# Tuning a minibinder against a DUF4537 domain-containing protein

The starting design is a helical minibinder of 84 residues that lays its first two helices across strands and loops of a DUF4537 domain-containing protein from an Acidobacteriota bacterium. All structures and binding effects here are inferred by computation, not observed.

Target (possibly one domain of the protein): MPAKAEFKPKAGDRVLAEWGSETFEEATIKSVEGGKAQVVFGDNSENSVKLPEEVMPIPSTAIKVAPGDYVLGQYPFQKAMWIGGRVNSANGATVNIKFSNTDADSDVPADKVVKAPDYMIPAIKKDLNQ

Starting design: MSIILKIVSLIKKSGASPEEIDEIMNEIRKIMRKADPEDPDIDEILEEVESVLDKHGISEEIIIEVLEIVLAYLEEKEAEKKKQ

Co-folded model of the target and the binder:
């Protein structure tokens, strides 16, 4: 089985980094030290995020997902924000994601979806009453 | 639930395009950053958020609802600072 390429973020990299609960935001890495990264978000605010789990590469290709999968999807109404949700359906080019129980589900391009980090899944389930 | 999801769900009622909603949210987030220092001027922050929403033609009813959500968020953030 082919091994995944090791993700080694470094200063200057564009990444997805934890912004808040159930949300990653596109960011630039400012520095990396001691198992953490300092990141800068688009509004020039900063966060210190834990490596490896609180940073991930911005995807360049679509991933395969199935109904019921927990994901982060690029939110159509705030595209720097990748928000936790549950997959309703996927058709190869588009993934329909439930982000909220109180608003309509959203179609997200399949190359703008990643699997949710394991640590986020309980919070996403709680938000969606699972 | 993310404050982003809460505010967007309200602004969508105005009929704004996804692009306009993204612009509004970027402006609101920059204003809310003014609560990062100790002892922020919450009233001024709310007035600036109101001004952004008014500039984009958001109805008074929706503006009031968004301001209530932003206020609750800012009060929660201030309460967390005092526990540290």
């Amino acid at each position: 089985m082919p091994a995944k390429a090791e993700f080694k973020p470094k200063a200057g990299d564009r990444v997805l980094a934890e912004w808040g609960s159930e949300t990653f935001e596109e960011a630039t890495i400012k520095s990396v030290e001691g198992g953490k990264a300092q990141v800068v978000f688009g509004d020039n605010s900063e966060n210190s995020v834990k490596l490896p789990e609180e940073v991930m590469p911005i995807p360049s290709t679509a991933i395969k997902v199935a109904p019921g999968d927990y994901v982060l999807g690029q939110y159509p109404f705030q595209k720097a924000m990748w928000i936790g949700g549950r997959v309703n359906s996927a058709n190869g080019a588009t993934v329909n994601i439930k982000f909220s129980n109180t608003d309509a589900d959203s179609d997200v391009p399949a190359d703008k979806v990643v699997k949710a980090p394991d640590y986020m899944i309980p919070a996403i389930k709680k938000d969606l009453n699972q | 639930m993310s404050i982003i999801l809460k505010i967007v769900s309200l602004i969508k009622k105005s009929g704004a395009s996804p692009e306009e909603i993204d612009e509004i949210m970027n402006e609101i987030r920059k204003i809310m950053r003014k609560a990062d220092p100790e002892d922020p001027d919450i009233d001024e922050i709310l007035e600036e958020v109101e001004s952004v929403l008014d500039k984009h033609g958001i109805s008074e009813e929706i503006i009031i609802e968004v301001l209530e959500i932003v206020l609750a968020y800012l009060e929660e953030k201030e309460a967390e600072k005092k526990k540290q």

Helix 1 sets Ile3, Ile4, Leu5 and Val8 against a hydrophobic patch that includes the target's Trp19, Tyr75, Phe77 and Ile83, while its Lys12 pairs with target Asp103. Helix 2 runs from target Phe77 past Gln78 toward Asp43 and Ser45.

## Val8Ile/Pro18Phe

This variant gives a predicted loss against the starting design. Both larger side chains keep their predecessors' partners: target Tyr75 and Phe77 for Ile8, and Phe77 for Phe18. Binder Ile4, however, leaves Tyr75. The extra bulk may shift helix 1, though neither substitution can be singled out.

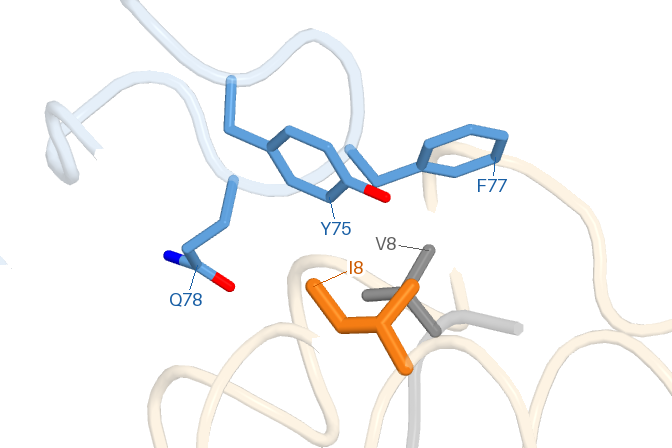
Val8Ile beside target Tyr75, Phe77 and Gln78, with the old side chain gray, the new one orange and target residues blue. Here and below, any dashes link polar atoms that lie close in one sampled model; the text follows the consensus of the predictions, so the two can differ.

## Met25Trp

Met25Trp also brings a predicted loss. The methionine only grazes target Gln78, whereas the indole lies against Trp19, Gln78 and Met81. Binder Pro18 comes off target Phe77, so the ring may gain its contacts by disturbing the fit of helix 2.

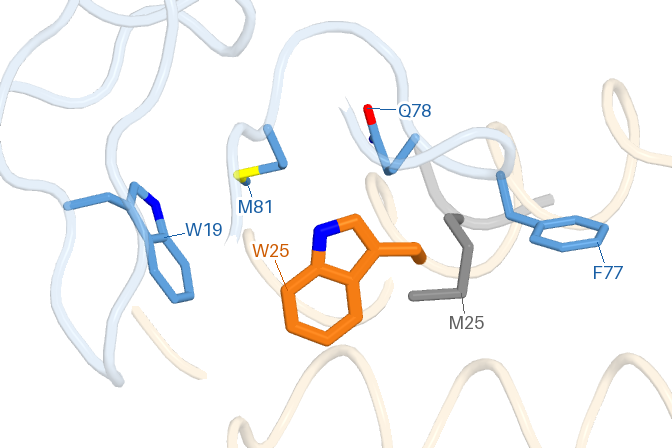
Met25Trp with target Trp19, Phe77, Gln78 and Met81.

## Met25Leu/Lys30Asp

The pair produces a predicted loss. The original residues only brush target Gln78 and Asp43, respectively, and the variant has no reliable pose to interpret. An aspartate near Asp43 could be repelled, but that is conjecture here.

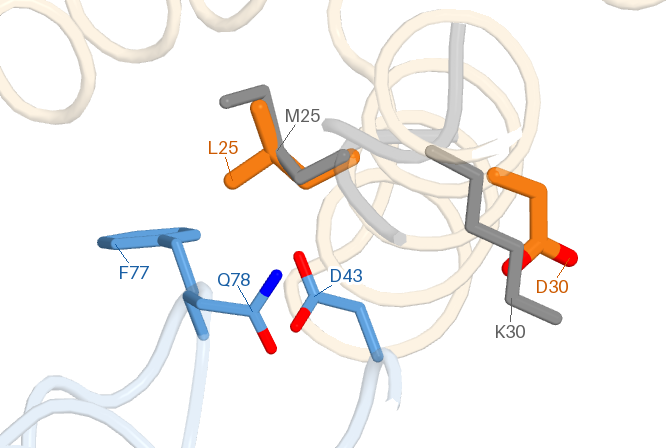
Met25Leu/Lys30Asp with target Asp43, Phe77 and Gln78.

## Ile21Leu

Predicted binding is essentially unchanged, and the starting design remains the current lead. Leucine rests on target Phe77 as isoleucine does, suggesting that either branching pattern can cover this ring.

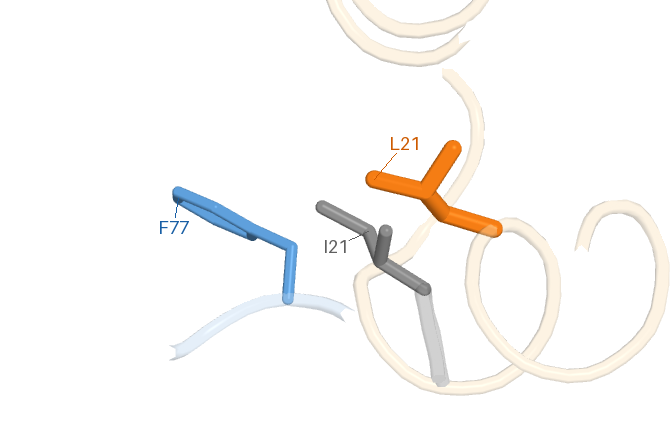
Ile21Leu beside target Phe77.

## Leu5Val/Asp22Glu

Together these yield a predicted gain and become the current lead. Val5 keeps target Tyr75 and Ile83 but gives up Phe99. Where Asp22 hydrogen-bonds to target Gln78, the longer Glu22 lies against it and bonds through its own backbone. The binder's N-terminus also picks up target Ser21, Ile83 and Ser100. A smaller residue 5 may let helix 1 settle closer, but the credit cannot be divided.

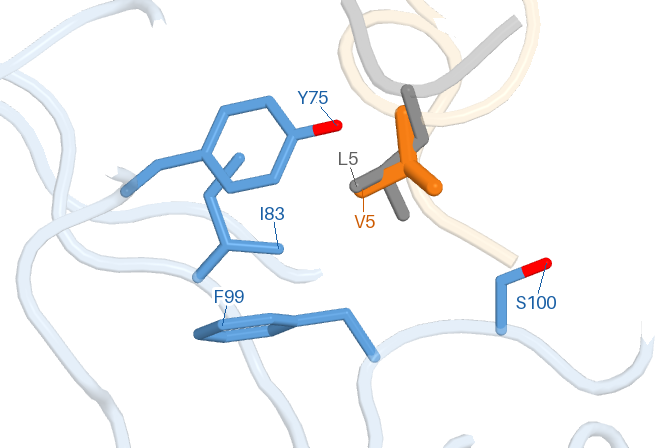
Leu5Val with target Tyr75, Ile83, Phe99 and Ser100.

## Arg33Lys

Arg33Lys is predicted to be about neutral and is not kept. Both long, cationic side chains lie against target Ser45, a contact that seems not to need the guanidinium group.

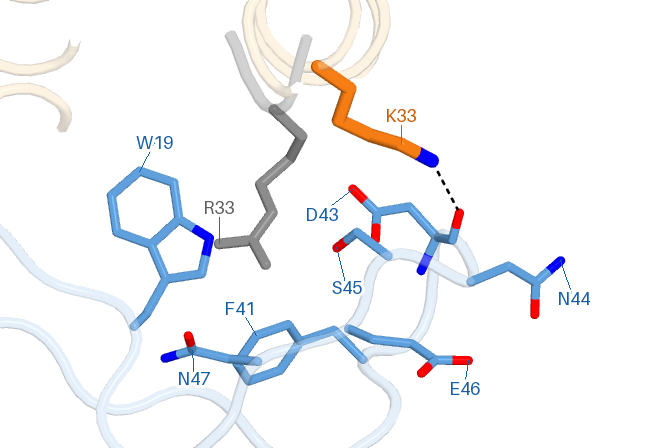
Arg33Lys with target Trp19, Phe41 and the stretch from Asp43 to Asn47.

## Ile4Leu

Here the result is a predicted loss. Isoleucine nestles among target Trp19, Tyr75, Gln78, Met81 and Ile83, while leucine misses Tyr75 and Gln78. With size and hydrophobicity conserved, shape is the likely explanation.

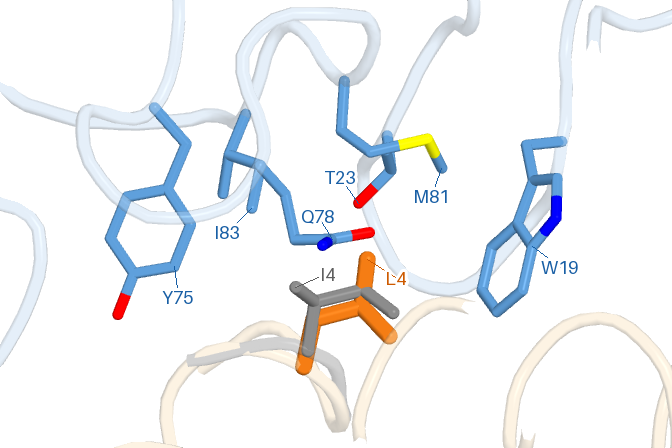
Ile4Leu among target Trp19, Thr23, Tyr75, Gln78, Met81 and Ile83.

## Asp36Phe

A predicted gain follows, and Phe36 joins the current lead. The aspartate has no stable partner, but the phenyl ring reaches target Trp19 and Asn47. Binder Met32 now meets Trp19 too, and Lys30 rests against target Asp43. Covering the indole with nonpolar side chains plausibly anchors this end of helix 2.

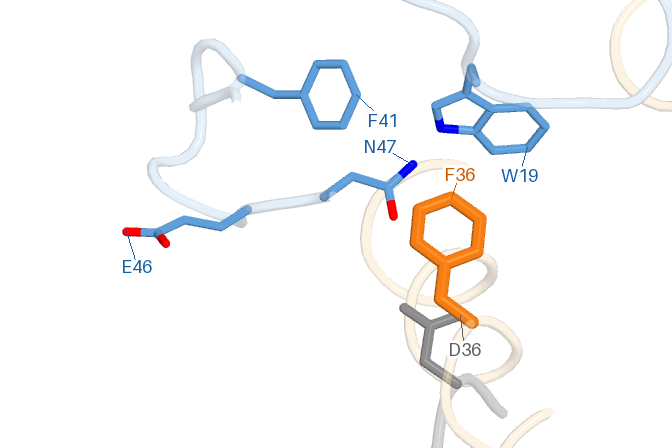
Asp36Phe with target Trp19, Phe41, Glu46 and Asn47.

## Asn26Ile

Asn26Ile comes out as a predicted loss. The asparagine amide hydrogen-bonds to target Gln78, which isoleucine cannot do and scarcely reaches. Binder Glu22 also loses its contact with Gln78 and its bond to the target's Lys79 backbone, suggesting that these polar contacts support each other.

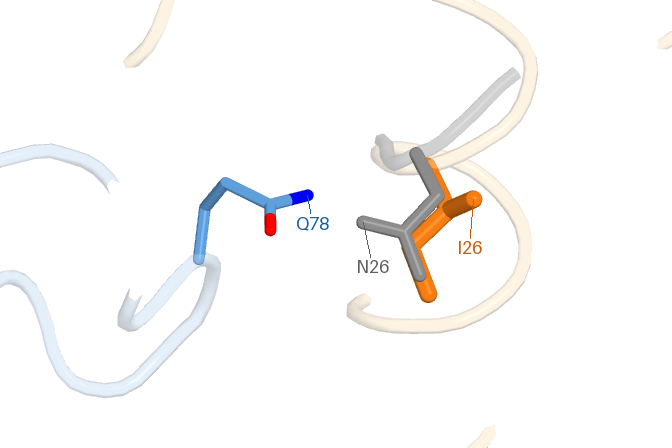
Asn26Ile beside target Gln78.

## Ile4Asn

This substitution leads to a predicted loss. Asparagine bonds to target Gln78 and keeps Ile83, but abandons Trp19, Tyr75 and Met81. Binder Ser2 also loses its bonds to target Ser21 and Thr23. The new hydrogen bond seems poor compensation for the hydrophobic fit.

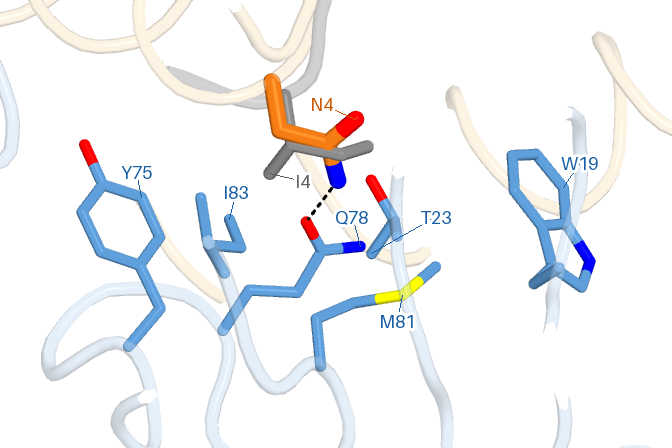
Ile4Asn among target Trp19, Thr23, Tyr75, Gln78, Met81 and Ile83.

## Asn26Tyr

Tyrosine at this position gives a predicted loss. Its ring lies against target Asp43, forfeiting the bond to Gln78, and binder Glu22 again releases the target's Lys79 backbone. Both replacements thus point to the value of a short polar side chain here.

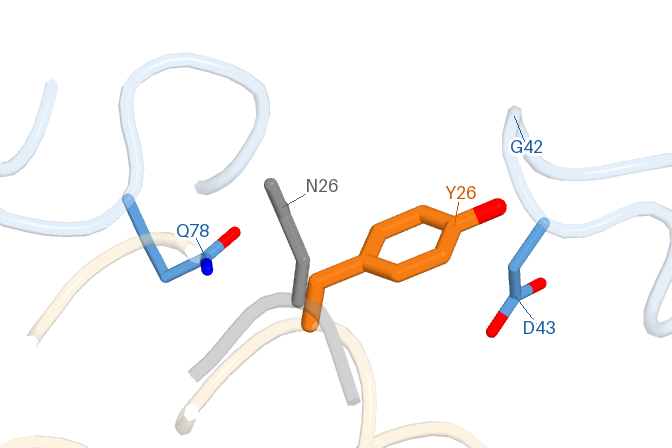
Asn26Tyr with target Gly42, Asp43 and Gln78.

## Lys30Asp

On its own, Lys30Asp causes a predicted loss. Lysine lies against target Asp43, whereas aspartate puts one carboxylate close to another. Repulsion is the likely cost, even though binder Arg29 forms a new salt bridge with Asp43.

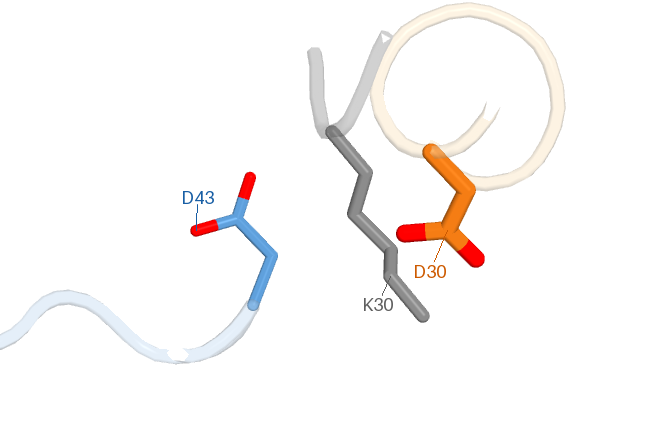
Lys30Asp beside target Asp43.

## Ser2Pro/Val8Trp

This combination shows a large predicted loss. Pro2 touches target Glu22 and Ile83 but lacks serine's hydrogen bonds to Thr23 and the Ser21 backbone. Trp8 keeps target Phe77 and trades Tyr75 for Asp103, while binder Lys12 loses both Phe77 and its salt bridge to Asp103. The indole may displace the lysine, but either substitution could dominate.

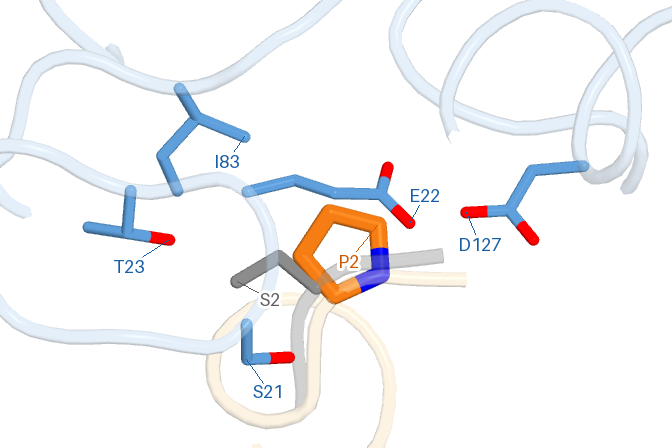
Ser2Pro with target Ser21, Glu22, Thr23, Ile83 and Asp127.

## Met25Leu/Phe36Leu

The outcome is a predicted loss. Residue 25 only skims target Phe77 and Gln78 in either form, while Leu36 loses phenylalanine's hold on target Trp19 and Asn47. The missing ring is the more obvious suspect, although Met25Leu may contribute.

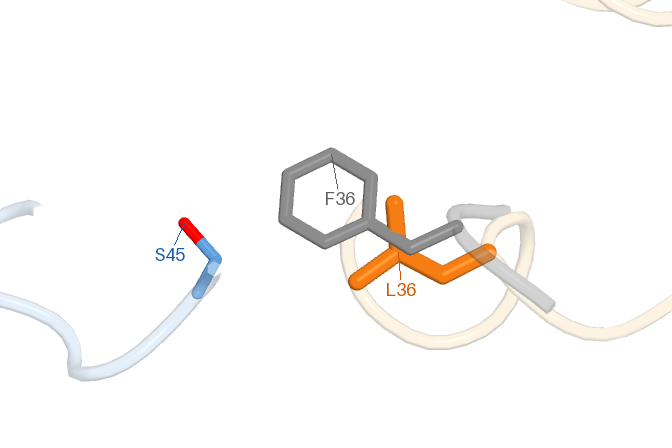
Phe36Leu near target Ser45, with the old binder laid onto the new pose.

## Lys12Asn

Shortening this side chain results in a predicted loss. Lysine lays its aliphatic stem on target Phe77 and pairs its charge with Asp103. Asparagine holds neither, probably for want of both reach and charge.

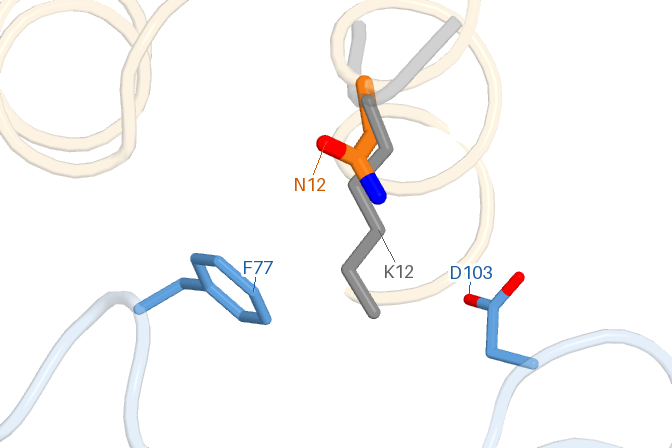
Lys12Asn with target Phe77 and Asp103.

## Tyr73Thr

Tyr73Thr registers a predicted loss. From helix 4, the tyrosine rests on target Ser21, while threonine finds no lasting partner and appears too short. Binder Arg33 also loses salt bridges to target Glu25 and Asp43.

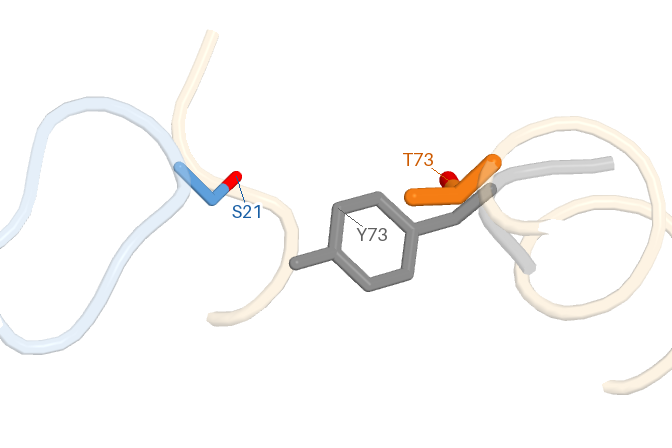
Tyr73Thr near target Ser21.

## Tyr73Phe

Removing the hydroxyl gives a predicted gain and a new current lead. The ring still rests on target Ser21. Binder Arg33 exchanges its salt bridges to target Glu25 and Asp43, and a bond to Ser45, for hydrogen bonds to Asn47 and the Trp19 backbone. The ring appears to be the useful part of residue 73, but the local contacts do not explain why phenylalanine does better.

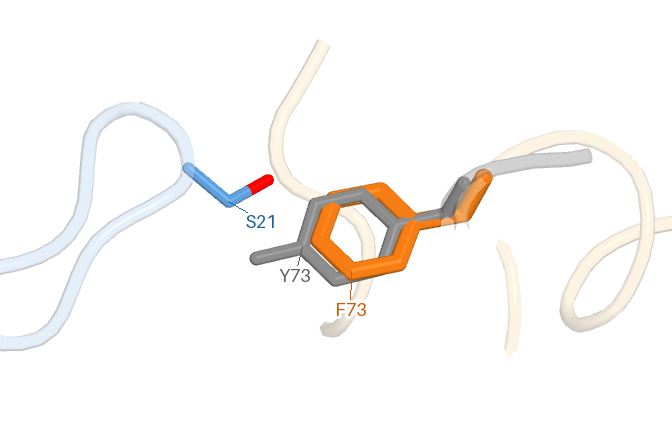
Tyr73Phe beside target Ser21.

## The resulting design

The best design carries Leu5Val/Asp22Glu/Asp36Phe/Tyr73Phe. It shows a large predicted gain over the start and has a confidently modelled interface, with Phe36 now against target Trp19 and Gly20.

Final sequence: MSIIVKIVSLIKKSGASPEEIEEIMNEIRKIMRKAFPEDPDIDEILEEVESVLDKHGISEEIIIEVLEIVLAFLEEKEAEKKKQ

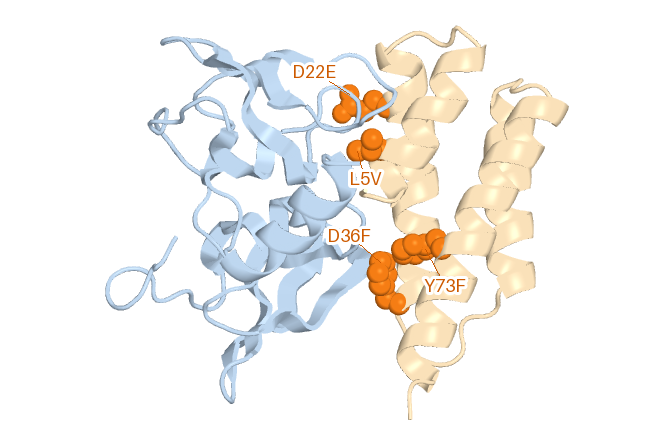
The final complex, with the target pale blue, the binder pale orange and side chains that differ from the start as orange spheres.

## What this target wants from a binder

The predictions favor a closely fitted aliphatic face on helix 1: Ile4 among target Trp19, Tyr75, Met81 and Ile83, with Val5 and Val8 alongside. Isoleucine or leucine at binder position 21 covers target Phe77. Phenylalanines at 36 and 73 extend the interface over target Trp19 and Ser21.

Around these, the models prefer Lys12 reaching target Asp103, Asn26 bonding to target Gln78, and lysine rather than aspartate at 30, beside target Asp43. Binder Ser2 and Glu22 add hydrogen bonds, though neither is tested alone.

The predictions disfavor reshaping residue 4 or making it polar, shortening 12 or 73, putting bulkier, less polar residues at 26, and placing tryptophan at 25. Extra bulk at 8 and leucine at 36 are also suspect, on evidence from paired substitutions only.